# Mutating a minibinder against a cyanobacterial phosphatase-like domain

The surface covered by the binder was mostly helical, with acidic side chains set among hydrophobic ones. It belonged to the beta-lactamase hydrolase-like protein phosphatase-like domain-containing protein from Cyanophyceae.

Target: MSNSKKVSENLSTGGQVTPEELQQLAQEGFKSVLNLRSPDEAGFLNDEQQQAEEAGLEYANIPLKPSQANQELTELAIEKIENLPKPILIHCAAGARAGGIALIATAVNEGLTYEQITQRASELGINLEQPHLKQFLLDKYITDQAEKA

Starting 94-residue binder: SSYFLLYLVLNYSEEEVLDLLGGEDKPEVFKMYQNQEDEVADKVEALQQKLAKSKGPAMKAHYEQQIKIYKKAIKKLKRLIARIEAEMKEEAKQ

The two are predicted to dock like this:
Amino acid sequence: MSNSKKVSENLSTGGQVTPEELQQLAQEGFKSVLNLRSPDEAGFLNDEQQQAEEAGLEYANIPLKPSQANQELTELAIEKIENLPKPILIHCAAGARAGGIALIATAVNEGLTYEQITQRASELGINLEQPHLKQFLLDKYITDQAEKA
Amino acid sequence: SSYFLLYLVLNYSEEEVLDLLGGEDKPEVFKMYQNQEDEVADKVEALQQKLAKSKGPAMKAHYEQQIKIYKKAIKKLKRLIARIEAEMKEEAKQ
């Protein structure tokens, strides 16, 4: 996957995958795919689950709309990442949602501070100004100083 | 919702919060503390429900940490409320 972005050791992100790319992921040793696109989103591929499973990949879909605030679906996506076999590809249409979710999942798993999250986002070119991430990041910012004492 | 007061409560001592807000109208500050306590109590209840339903160890730890932090904020807000109430009652006797 030449256009995928590795966010952490076992988490890679990207845009929409093709059936051929699903086969390539499996050959590269990937074990699962998390699709963040909504079924009513233009370009959603209804047969992607079947194609992923035919390639030997476990599949999940968390329908996260890019313009809608949704902390609960963000948190469910993080839990799904936690429970899916690794390495995992997380994808959306162009990769922006996937990048944000994968970074937040990494932050939860590794215990990153707010400053570490923003630094990692800058290094990886991940946009954190997505509405579905807003409340999580605000809560993280507010509480980080309380834990340093 | 205002995160400014919550940030102060989480990161400063009770005396420092009282000093920072000491120039403000006491009935207004009392109302600010009460509203903040209610809001944080709602956050804790929501986090407790999420924790009970969570199936991920890392997310469970995240929720537990947030609950712990916000419960400390509630305790501090209750003390700030009691102190400003006592001050207002003492001023009313004069």

Nothing was assayed; all structures and effects on binding were predicted by a model. Each trial mutated the baseline, the best design up to that point. Residues belong to the binder unless marked as the target's.

## Trial 1: Q to D at position 65

Predicted affinity improved over the starting design with this helix 4 mutation. Q65 had touched and hydrogen-bonded to target E147, whereas the shorter, acidic D65 made no lasting contact. Meanwhile, Y3 and N11 traded earlier contacts for hydrogen bonds to the target backbone at L138 and I142, respectively, suggesting that helix 1 sat better. D65 was carried forward.

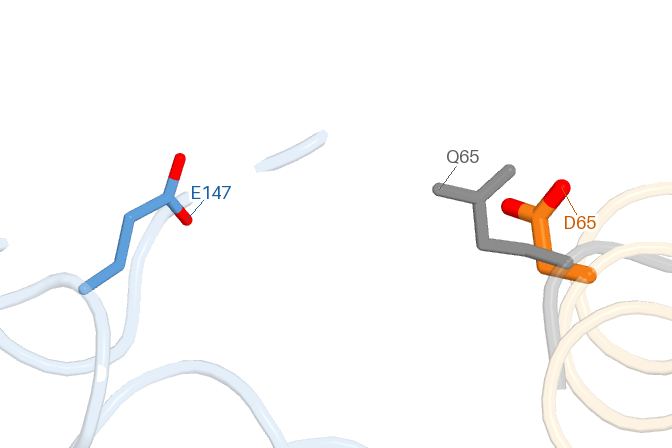
Q to D at position 65 beside target E147, with the old side chain gray, the new orange and the target blue. In every panel, a dashed line is a polar contact in that particular model; only those that persist from model to model count as bonds in the text.

## Trial 2: L to K at position 6, N to Q at 11, I to F at 69

For predicted binding, these mutations were very harmful. In helix 1, L6 had rested against target I142 and N11 had bonded to its backbone, while I69 in helix 4 only grazed target T143. The variant could not be placed reliably and was dropped. Charged lysine may have suited the hydrophobic isoleucine poorly.

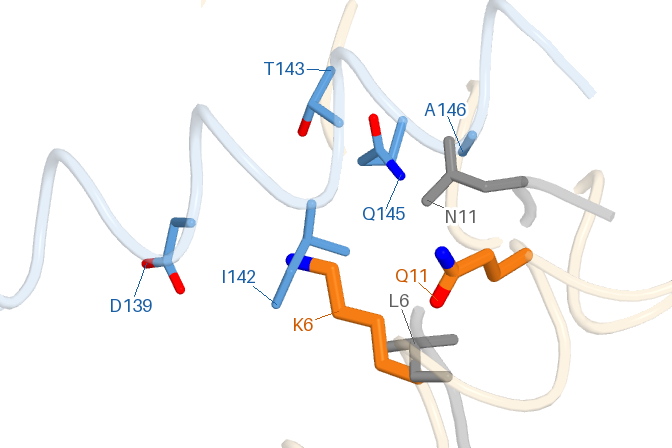
N to Q at position 11 and L to K at 6, near target I142 and T143.

## Trial 3: L to I at position 6, G to D at 56, H to Y at 62, Y to M at 70

According to the prediction, this set made the binder far worse at holding the target. L6 had touched target I142, the loop backbone at G56 had bonded to target E79, H62 had met target F136 and K140, and Y70 had brushed target D139. No dependable complex emerged, so repulsion between D56 and target E79 was only a possibility. The baseline stood.

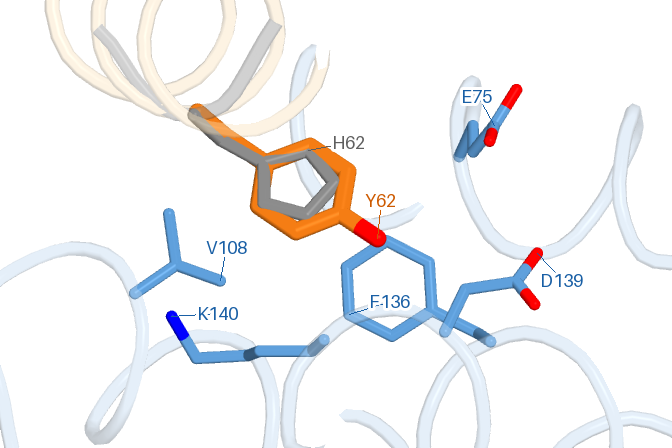
H to Y at position 62, overlaid on the baseline pose near target E75, F136 and K140.

## Trial 4: L to H at position 10

Computed affinity fell sharply with this helix 1 mutation, which was discarded. L10 had spanned target I142 and T143, but H10 reached only the former, and Y3 lost its backbone bond to target L138. The flat, polar ring probably fitted this patch less well than leucine.

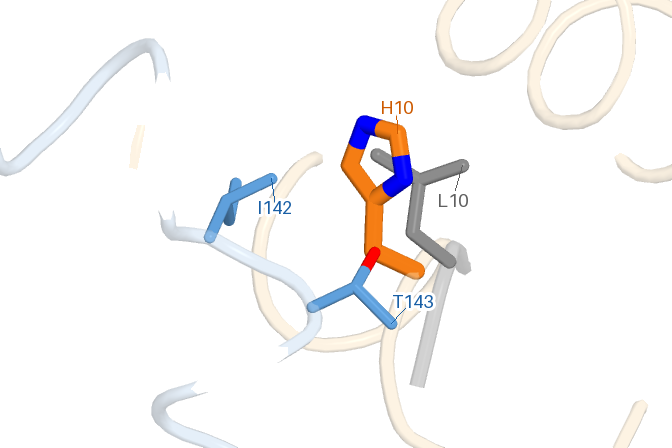
L to H at position 10, with target I142 and T143.

## Trial 5: S to N at position 54, P to R at 57, A to T at 58, M to A at 59

For modelled binding, these mutations in the loop and adjoining helix 4 were severely damaging. S54 had bonded to target E79, P57 had touched target E82, and A58 had met target V108 and N109. M59 had lain across target E75, I78 and E79, a reach alanine presumably lacked. Without a trustworthy pose the cause stayed open, and nothing was kept.

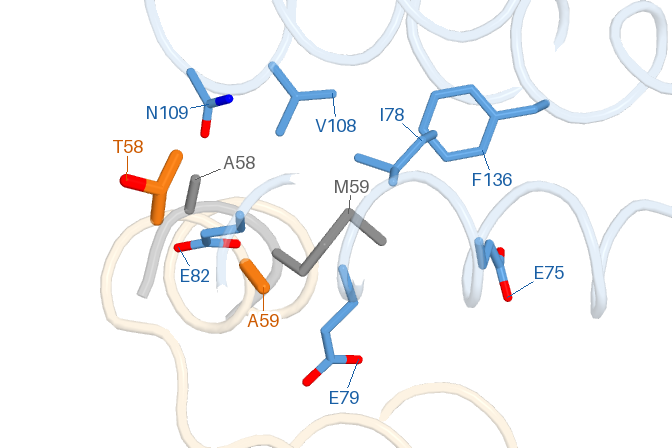
M to A at position 59 and A to T at 58, overlaid on the baseline pose near target I78, E82 and V108.

## Trial 6: Y to F at position 7, K to R at 50, P to F at 57

The model judged this variant much worse at holding the target. Position 7 moved from target I142 to Y141, and F57 only skimmed target E82, where proline had packed. In helix 3, R50 preserved the salt bridge to target E75 and added target Q71. Contacts elsewhere were both gained and lost, leaving the size of the drop unexplained. The baseline remained.

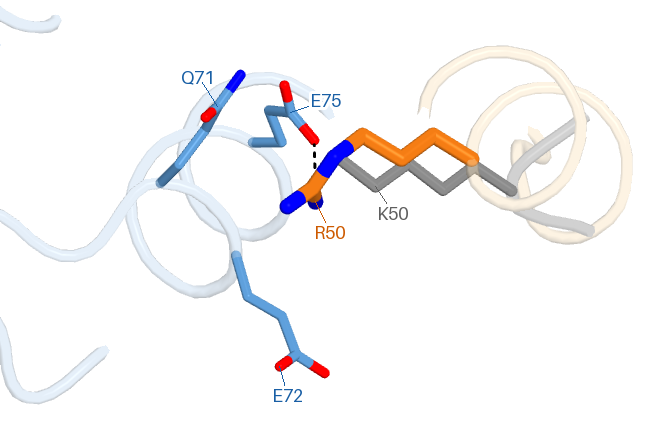
K to R at position 50, with target Q71, E72 and E75.

## Trial 7: K to E at position 55, G to N at 56, A to E at 58, Q to L at 66

Expected affinity dropped far below the baseline, and the set was rejected. The backbones of K55 and G56 had bonded to target E79, and that of A58 to target E82, while Q66 had bonded to the backbone of target D139. No reliable arrangement was found, perhaps because the new glutamates faced an already acidic surface.

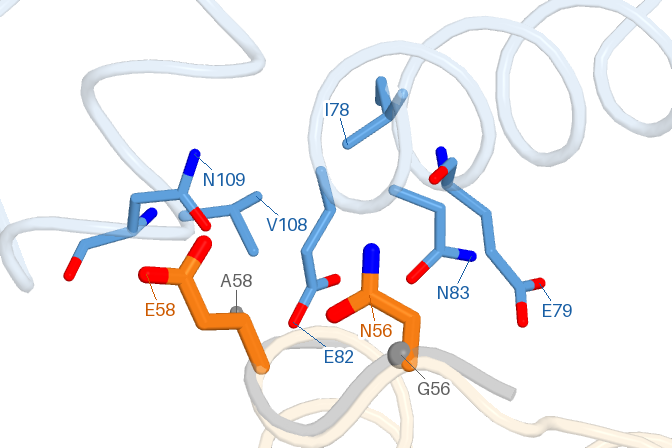
A to E at position 58 and G to N at 56, overlaid on the baseline pose near target E79 and E82.

## Trial 8: Q to L at position 36, G to A at 56, Q to M at 66

For predicted binding, this combination was beneficial. A56 nestled against target E79 and E82, replacing glycine's backbone bond, and M66 likewise exchanged a hydrogen bond for packing at target D139. Position 36, in helix 3, had no stable target contact before or after. Added nonpolar contact may have helped, though no mutation was tested alone. All three entered the baseline.

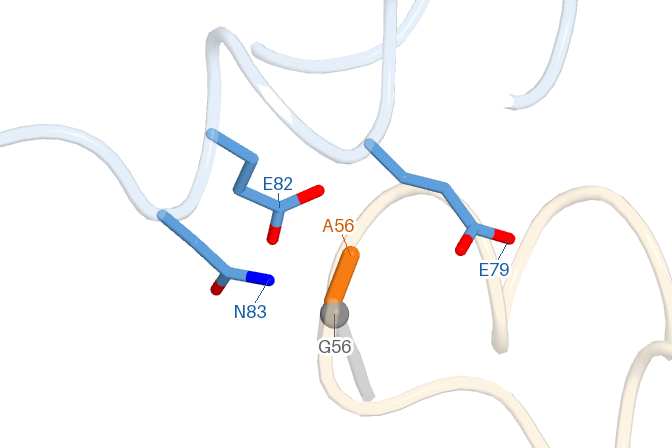
G to A at position 56, with target E79, E82 and N83.

## Trial 9: Y to M at position 7, K to R at 50, A to G at 58, M to R at 59

By the prediction, these mutations left the binder far less able to hold the target. M7 added target Y141, R50 added target Q71, and G58 lost alanine's backbone bond to target E82. R59 formed a salt bridge with that glutamate, but the pose shifted and Y3 and N11 lost their bonds to the target backbone. The new charge pair apparently could not compensate, and the baseline held.

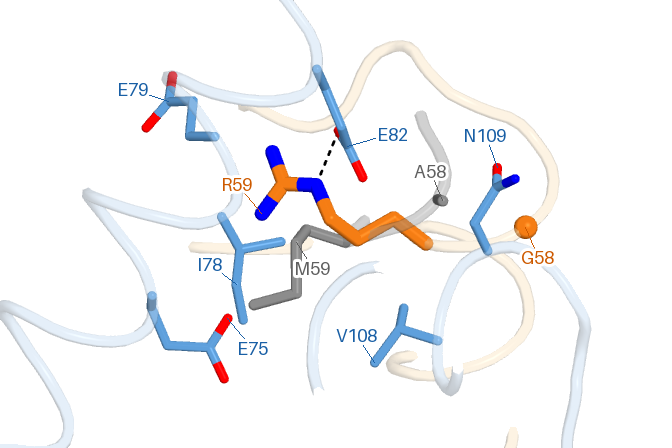
M to R at position 59 and A to G at 58, near target I78, E82 and V108.

## Trial 10: L to G at position 6, Y to F at 12, I to E at 69

Modelled affinity was greatly diminished versus the baseline, which was retained. Lacking a side chain, G6 gave up target I142, and Y3 lost it too. E69 lost isoleucine's faint contact with target I142 and T143, while loop position 12 stayed disengaged. Weaker hydrophobic packing by helix 1 was a plausible cause.

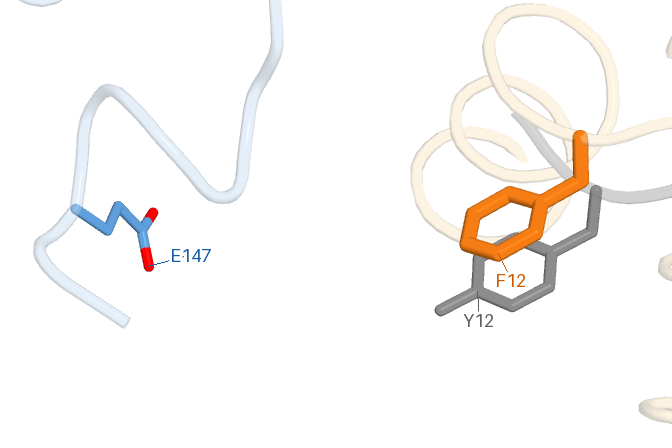
Y to F at position 12, with target E147.

## Trial 11: A to L at position 56, M to L at 59, Y to D at 63

For computed binding, this set was highly detrimental and was abandoned. A56, M59 and Y63 had all pressed against target E79, with Y63 also hydrogen-bonding to it. The model settled on no convincing pose. Aspartate near that acid, or poorly fitting leucines, could have been responsible.

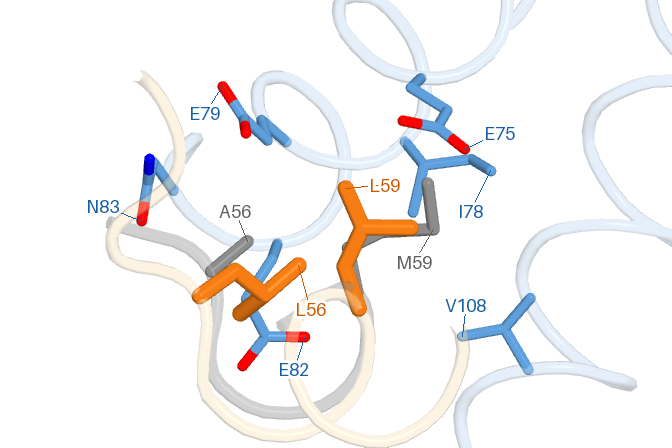
M to L at position 59 and A to L at 56, near target I78, E79 and E82.

## Trial 12: L to I at position 6, K to N at 55, M to V at 59, Y to G at 70

This variant was predicted to hold the target far less well, so the baseline stayed. L6 had met target I142, M59 had stretched from target E75 to V108, and K55 and Y70 had lightly touched target N83 and D139, respectively. The new placement was too uncertain to read, although valine's short reach or glycine's tendency to loosen helices may have mattered.

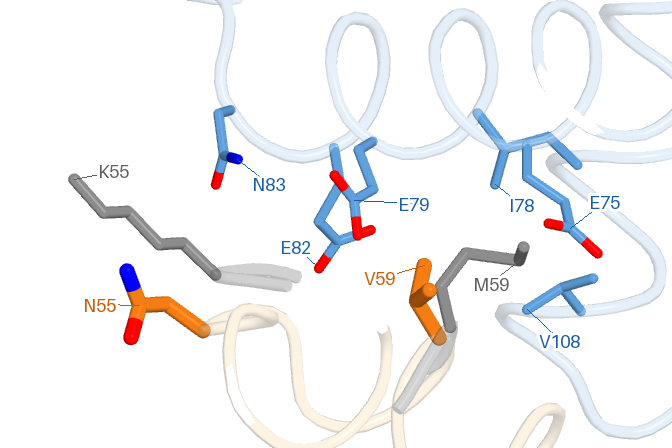
M to V at position 59 and K to N at 55, near target I78, N83 and V108.

## Trial 13: A to G at position 58, M to F at 59, A to R at 61, H to Y at 62

Predicted affinity rose above the baseline with these helix 4 mutations, and all were adopted. In a shifted pose, F59 kept target I78 and V108 but left target E75 and E79 for A105 and N109. Y62 retained target F136 and gained target V108 and a hydrogen bond to target E75. G58 made only glancing contact and R61 none that lasted, while K50 switched its salt bridge to target E79.

The aromatic rings plausibly suited this hydrophobic patch, though neither was tested alone. G58 and Y62 had each appeared in a losing set, so a group's result need not describe every member.

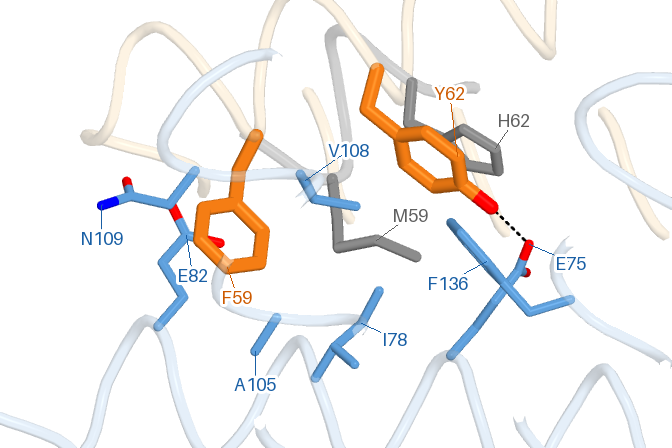
M to F at position 59 and H to Y at 62, near target E75, A105, V108 and F136.

## Trial 14: Y to F at position 70

For expected binding, removing this hydroxyl from helix 4 was very harmful, and tyrosine stayed. Y70 had hydrogen-bonded to target Q71, whereas F70 lay against target T143, and L10 lost target I142 and T143. The hydroxyl therefore seemed to help position the whole binder.

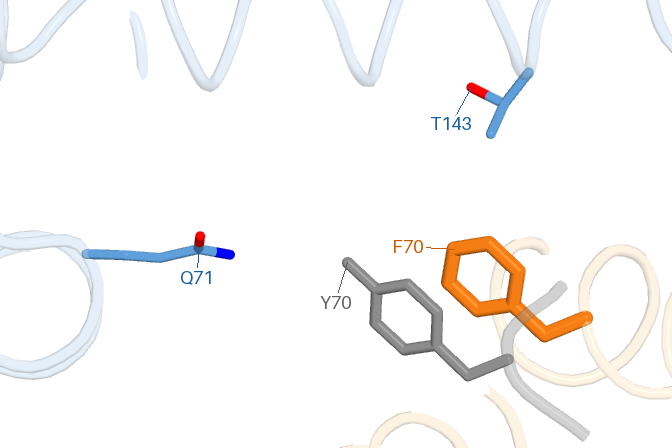
Y to F at position 70, with target Q71 and T143.

## Trial 15: L to K at position 6, L to I at 10, A to L at 56

According to the model, these mutations made the binder much worse at holding the target, and none was kept. K6 left target I142 for a salt bridge with target D139, I10 lost target T143, and L56 preserved alanine's contacts with target E82. Y3 and Y62 also lost their baseline hydrogen bonds. Again, a new salt bridge seemed insufficient to offset other losses.

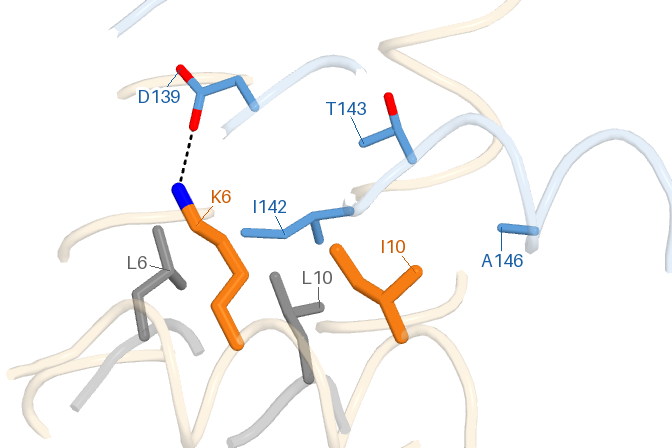
L to I at position 10 and L to K at 6, near target D139, I142 and T143.

## The resulting design and what the target favors

The best design came from trial 13 and included the mutations of trials 1 and 8. Its predicted binding was far better than the start's, with a confidently modelled interface.

Final binder: SSYFLLYLVLNYSEEEVLDLLGGEDKPEVFKMYQNLEDEVADKVEALQQKLAKSKAPGFKRYYEDMIKIYKKAIKKLKRLIARIEAEMKEEAKQ

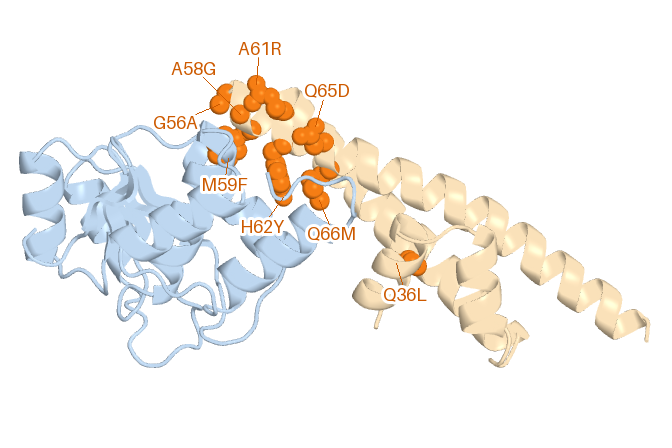
The final complex, with the target pale blue, the binder pale orange and side chains changed from the start as orange spheres.

In helix 1, the predictions favored leucines at positions 6 and 10 and tyrosines at 3 and 7 around target I142, with Y3 and N11 bonding to the target backbone. Every losing variant with a readable pose had lost the bond from Y3 to target L138.

In helix 4, they favored aromatic F59 and Y62 over target I78, A105, V108 and F136, nonpolar M66 against target K140, aspartate over glutamine at 65, and a tyrosine hydroxyl at 70 for target Q71. Positive K50 and K53 paired with target E79, while loop positions 54 to 56 hydrogen-bonded to target E82. Only the preferences at 10, 65 and 70 rested on single mutations.

The predictions argued against adding acids near target E79 and E82, shrinking position 59, removing the hydroxyl at 70, or trading hydrophobic packing on target I142 for a salt bridge.